# Nanobody substitutions against a bacterial anti-sigma factor antagonist

The target is a bacterial anti-sigma factor antagonist.

Target sequence: MDIKVSISDKVARMSLGGRFDFSAHKEFRDTTEQLLLRDEVSELDVDLAAVNYVDSSALGMLLMLRDKARNARREIRLSRCSPPVRQVLDIANFGKLFRIE

Starting nanobody, numbered sequentially along the chain: EVQLVESGGGLVQPGGSLRLSCAASRFGFNLLFLYWVRQAPGKGLEWVSEINTFTGDTKYPDSVKGRFTISRDNAKNTLYLQMNSLRPEDTAVYYCAARGLVLSGGDPSLGSEYRGQGTLVTVSS

Backbone model:
């Protein structure tokens, strides 16, 4: 999985590409922890447009990120979900947990 | 690998209560649904409760709603089913089970089911 980060207007956009599963755990954790240490970042935007594989372990990693962001008083959103990825989020009822755009 | 072991079954009189336990080798964030199914003698499997591990939401069919309660203790890697106001038709082997969710090149699907060996509950006078 590729992670690309861009920061603009206090939003850190994390563009995820390819296979989002447990094999990405270390890179995802390390990237998100560094972003939450940056005072200029007030919101994380997890951009899912280039994700073509996702499983429930990836959803668990998103939930852990949500908890860390809330403890660090930052906003989080999920964005640009393809229809199949959005269906995954709907099955997991992630609309109760995340702003999904 | 997830291993599930049920316990707490036995003989109980109608109107009684039992609490079933399901010990797991690990409950990780990689399992979306934890649930109980039962198989009465000569019948197919019937779903009787479910918990979404991410939201905490629970679901029950009408046949057990108000009488059964699913819960979990993540610190002990244990899933529970509290069964109250038991009836003879609740007699069955009860299995605890778990599923993940996967999207791979198509529509999302539930992953492989992990299921225990079951525990027998008999409700009889």

All structures and binding changes described here are computational predictions, not experimental observations.

Round 1. V102→G and P108→M are made together in CDR3 of the starting nanobody, the first incumbent. V102 rests against target Y53 and D55, and P108 against target helix residues Q87, V88 and I91. Carrying both substitutions, the modelled complex appears less stable than the incumbent, which is retained. The variant cannot be placed reliably on the target. Removing a side chain and replacing a rigid proline could each loosen the loop, but their effects cannot be separated.

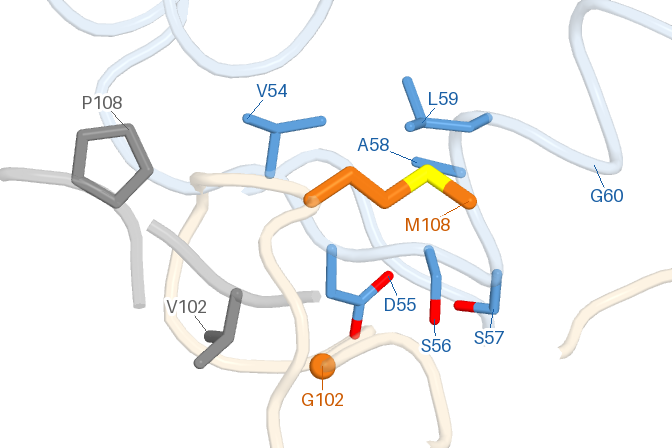
P108→M and V102→G are overlaid on the earlier design's pose near target V54 to G60, with old side chains gray, new ones orange and target residues blue. Throughout, dashed lines are the polar contacts of just the one model drawn; the text counts only contacts that most of the models share.

Round 2. L101→W alters a CDR3 leucine that contacts target V88 and I91 while its backbone hydrogen-bonds to target S56. This binder is predicted to hold the target more loosely, and L101 stays. No dependable binding geometry emerges; the indole may be too large for the space between these helical residues.

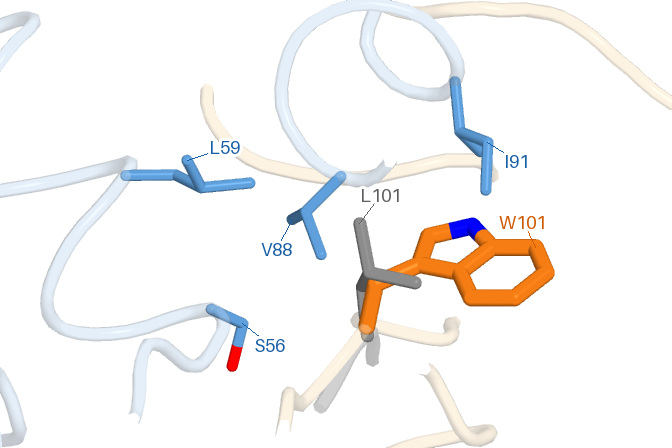
L101→W is shown with target S56, L59, V88 and I91.

Round 3. L32→Y in CDR1 accompanies F54→L in CDR2. L32 touches target A92, while F54 lies among target S56, L59, G60, L63 and F94. In short, worse binding is predicted, and neither substitution is kept. The new contacts are uncertain. Crowding at position 32 or lost aromatic packing at position 54 could be responsible.

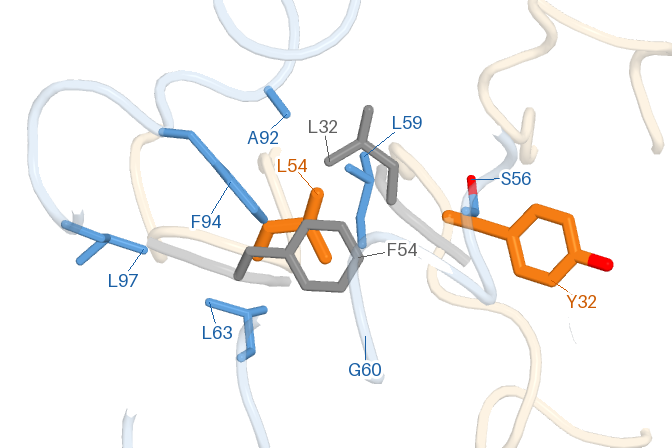
F54→L and L32→Y are shown with target S56, L59, L63, A92 and F94.

Round 4. F29→Y in CDR1 is paired with D107→K in CDR3. F29 contacts target F22, S57, G60 and M64, whereas D107 only grazes target Q87. With both in place, the nanobody is expected to bind better, and it becomes the incumbent. Y29 lies against target G60 and M64, and K107 makes no persistent contact. These contacts do not explain the gain, which cannot be assigned to either the added hydroxyl or the charge reversal.

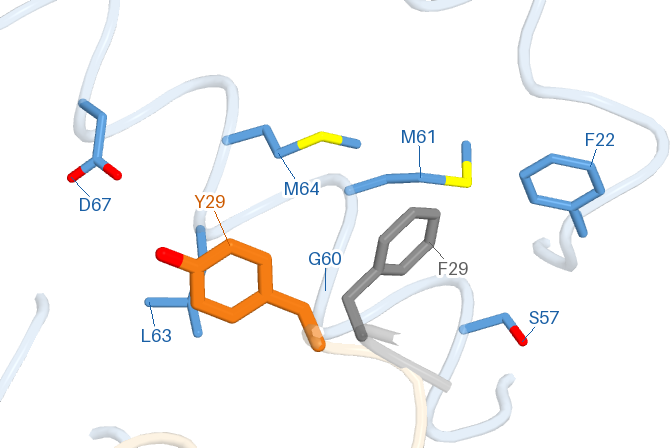
F29→Y is shown with target F22, S57, G60 and M64.

Round 5. G100→R adds a long, charged side chain to a CDR3 position that just brushes target S56. Compared with the incumbent, the variant has weaker predicted binding and is set aside. Its placement on the target is unresolved. Arginine may lack room here, or glycine may permit a backbone shape that positions the binder's neighboring L101.

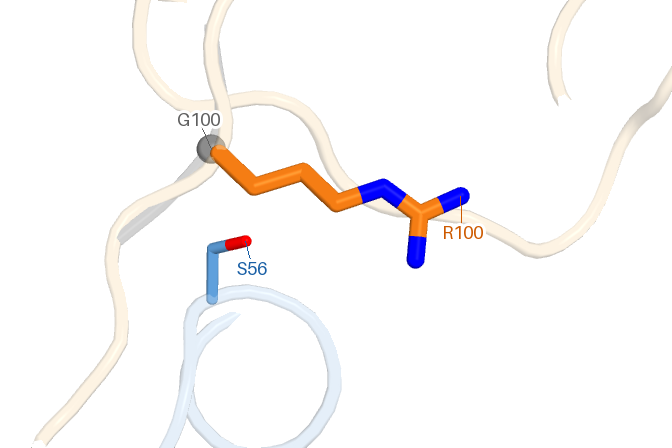
G100→R is shown beside target S56.

Round 6. L32→H replaces the CDR1 leucine that lies against target A92. The substitution weakens computed binding, leaving the incumbent in place. No trustworthy arrangement of the complex results. A rigid, polar ring may fit poorly beside the target's nonpolar alanine, a reading compatible with the tyrosine-containing variant of round 3.

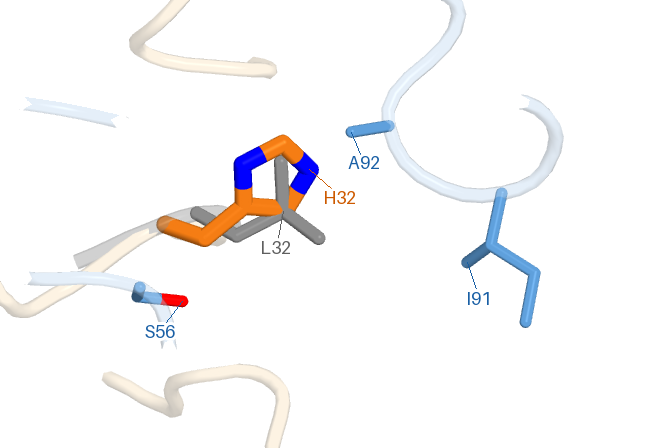
L32→H is shown with target S56, I91 and A92.

Round 7. V102→Y changes the CDR3 valine that meets target loop residues Y53 and D55. Carrying tyrosine, the modelled complex appears more stable, and this variant becomes the incumbent. Y102 rests on target D55, while binder S104 loses its contact with target Y53. A broad ring with a polar tip may cover this partly polar loop better than valine, although the contacts alone do not account for the improvement.

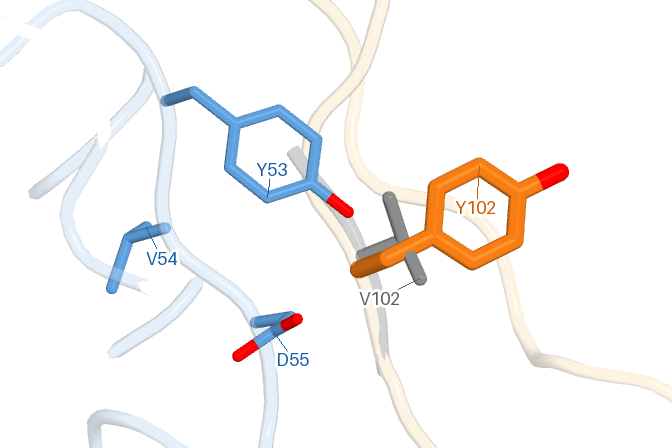
V102→Y is shown with target Y53, V54 and D55.

Round 8. L103→I moves the branch point of a CDR3 side chain that contacts target V54, P84 and V88. L103 also shares a backbone hydrogen bond with target V54. This binder is predicted to bind more loosely and is not carried forward. I103 preserves those interactions and also reaches target Y53 and V85, but binder F54 loses contact with target S56. Branching next to the backbone may strain the fit despite the wider contact.

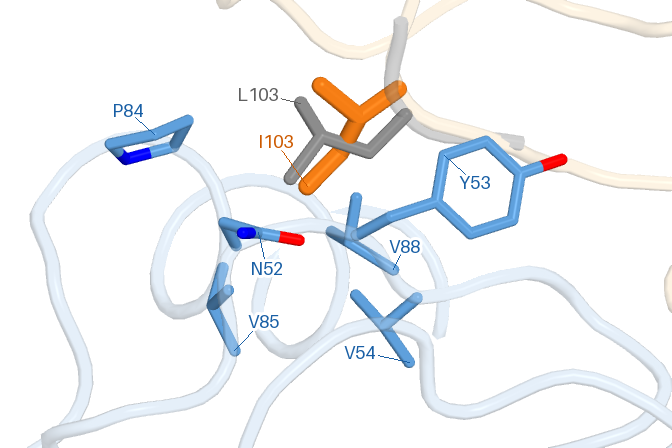
L103→I is shown with target Y53, V54, P84, V85 and V88.

Round 9. L101→H replaces the CDR3 leucine that sits against target V88 and I91 and bonds through its backbone to target S56. The prediction, in brief, is much worse binding, so L101 is retained. The variant has no well-defined bound position. Burying a polar ring against valine and isoleucine is probably costly; together with round 2, this suggests a preference for a moderately sized aliphatic group.

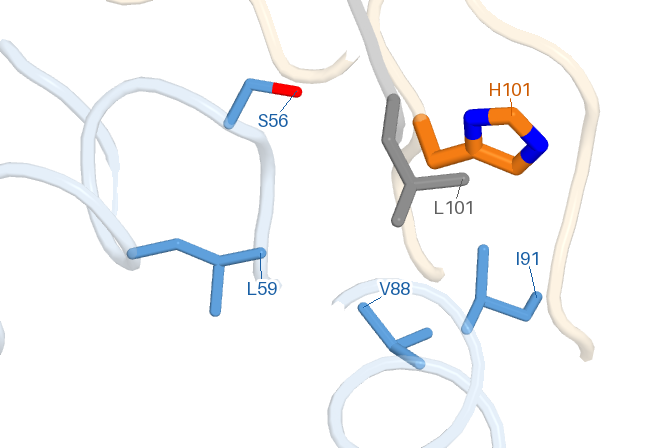
L101→H is shown with target S56, L59, V88 and I91.

Round 10. L103→Y puts an aromatic ring where the CDR3 leucine meets target V54, P84 and V88. With tyrosine in place, the nanobody is expected to bind worse, and the incumbent stands. Y103 keeps those contacts and the backbone hydrogen bond, adding target N52 and V85. Binder S104 regains target Y53, while binder P108 exchanges target I91 for P84. The larger ring seems to be accommodated only by shifting CDR3 along the helix.

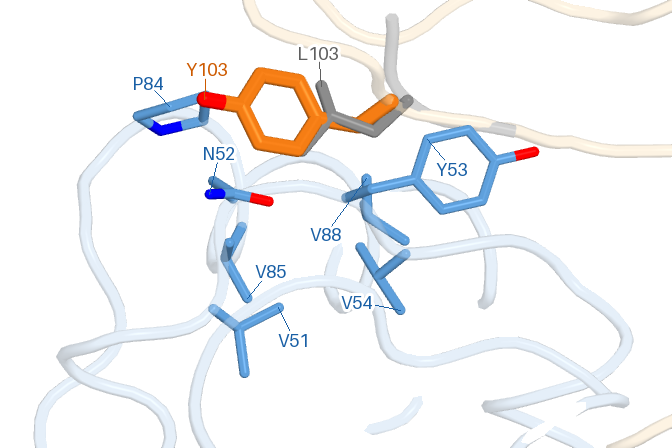
L103→Y is shown with target N52, Y53, V54, P84, V85 and V88.

Round 11. L103→N introduces an amide at the same CDR3 position, where leucine faces target V54, P84 and V88. Relative to the incumbent, the variant has far weaker predicted binding and is dropped. Its contacts cannot be assigned with confidence. Asparagine roughly resembles leucine in shape, so the likely penalty is burial of a polar group in a hydrophobic patch. This fits the milder losses with isoleucine and tyrosine.

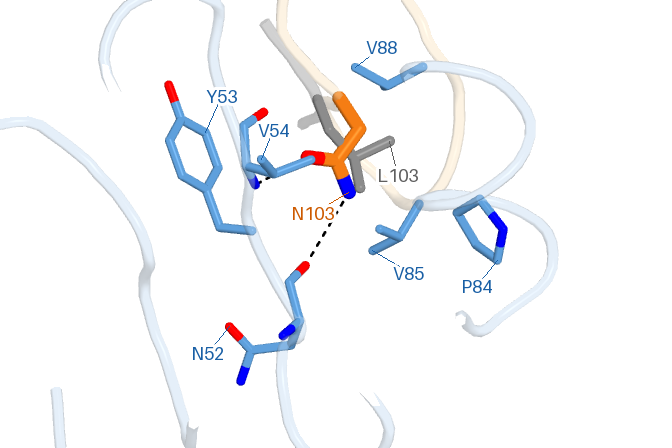
L103→N is shown with target V54, P84, V85 and V88.

Round 12. F54→I changes the CDR2 residue lodged among target S56, L59, G60, L63 and F94. The substitution greatly weakens computed binding, and F54 stays. No reliable bound structure is obtained. A flat ring probably fits against the helix at target G60 in a way that the thicker, β-branched isoleucine cannot.

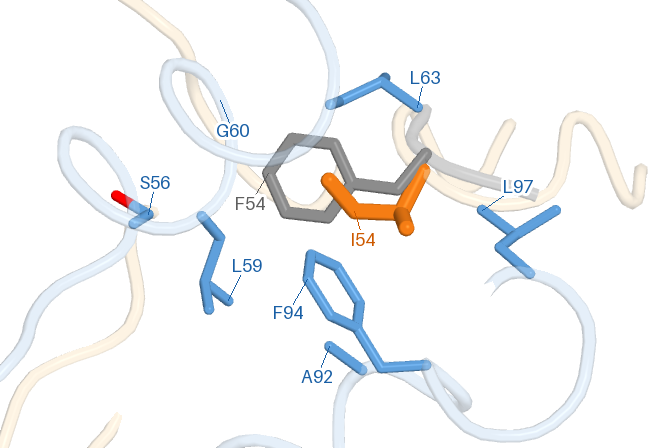
F54→I is shown with target S56, L59, G60, L63 and F94.

Round 13. N30→S shortens a CDR1 residue whose backbone hydrogen-bonds to target S56. Carrying serine, the modelled complex appears about as stable as the incumbent, which is kept. S30 makes the same bond. Because the interaction uses the binder's main chain, the choice between these small polar side chains probably matters little.

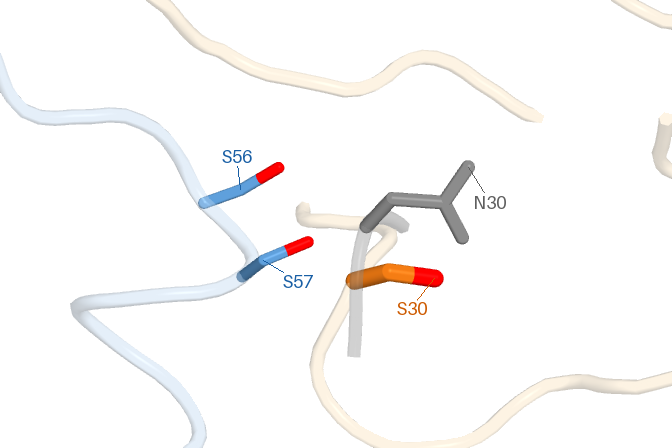
N30→S is shown with target S56 and S57.

Round 14. Y29→N in CDR1 is combined with F54→A in CDR2. Y29 touches target G60 and M64 and shares a backbone hydrogen bond with target S57; F54 contacts target S56, L59, G60, L63 and F94. This binder is predicted to attach more loosely, and neither substitution is adopted. N29 only skims target S56, S57 and G60, while A54 retains just target L63 and F94. Reduced packing is a plausible cause, though neither position is tested alone. The loss is milder than with F54→I, hinting that isoleucine's shape imposes a cost beyond removal of the ring.

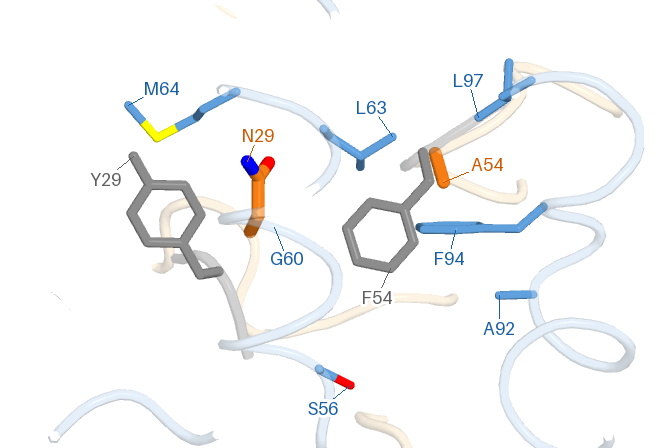
F54→A and Y29→N are shown with target S56, G60, L63, M64 and F94.

Round 15. L32→A reduces the CDR1 side chain adjoining target A92 to a methyl group. In short, much better binding is predicted, and the variant becomes the incumbent. A32 itself makes only glancing contact with target S56. Elsewhere, binder F33 now meets target I91 and binder L101 reaches target A92, while binder F54 loses target G60. Removing bulk may let neighboring hydrophobic residues settle onto the helix, consistent with the poorer results for variants bearing histidine or tyrosine here.

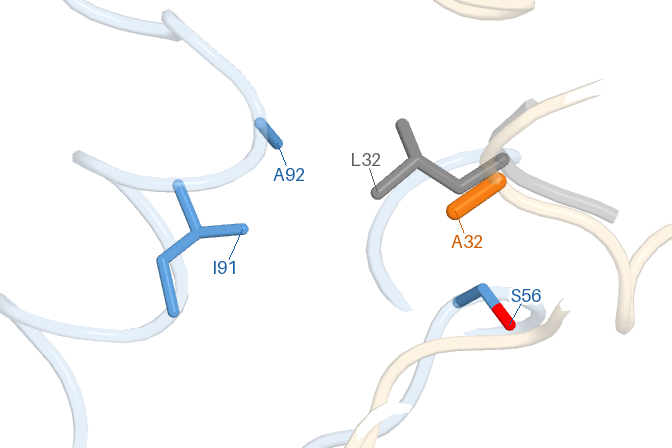
L32→A is shown with target S56, I91 and A92.

Round 16. Y29→S removes a CDR1 ring from a residue that now contacts target F22 and S57 and shares a backbone hydrogen bond with the latter. Variant and incumbent are predicted to bind about equally, so Y29 remains. S29 keeps the hydrogen bond without the packing, suggesting that the ring contributes little in this background.

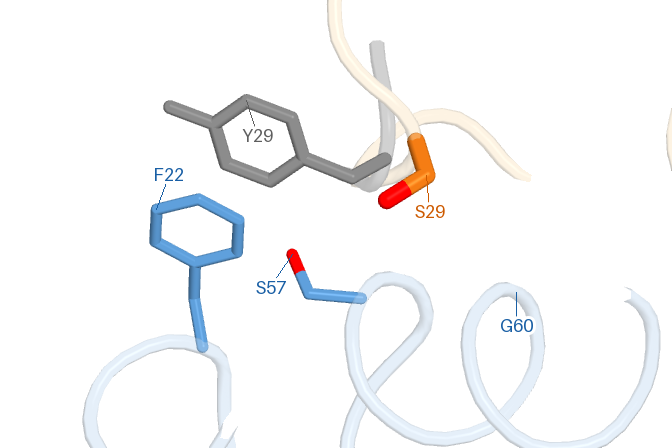
Y29→S is shown with target F22, S57 and G60.

The best design overall is the variant from round 15. It carries F29→Y, L32→A, V102→Y and D107→K, and is predicted to bind far better than the starting nanobody, with a confidently modelled interface.

Final sequence: EVQLVESGGGLVQPGGSLRLSCAASRFGYNLAFLYWVRQAPGKGLEWVSEINTFTGDTKYPDSVKGRFTISRDNAKNTLYLQMNSLRPEDTAVYYCAARGLYLSGGKPSLGSEYRGQGTLVTVSS

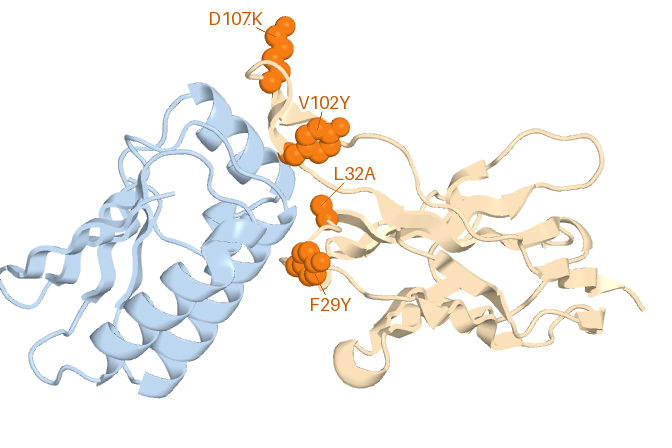
The whole final complex is shown with the target pale blue, the binder pale orange and side chains that differ from the start as orange spheres.

The predictions favor a binder that covers the target's hydrophobic helical surface with closely fitting side chains. Binder F54 supplies an aromatic ring against target L59, A92 and F94. Leucine is preferred at binder position 101, against target V88, I91 and A92, and at 103, against target Y53, V54, P84 and V88. Between them, tyrosine at 102 suits target loop residues Y53 and D55. Position 32 is best kept small, apparently allowing binder F33 and L101 closer to the helix.

Backbone hydrogen bonds link binder positions 29, 30, 101 and 103 to target S57, S56, S56 and V54, respectively, and positions 29 and 30 each tolerate serine. Binder N52 hydrogen-bonds to target A92, binder D57 forms a salt bridge with target K96, and binder T55 and P108 add packing, though none of these four is varied alone. The predictions disfavor bulk at binder position 32, arginine at 100, and larger or differently branched replacements for the leucines at 101 and 103. They weigh most heavily against isoleucine at 54, histidine at 101 and asparagine at 103.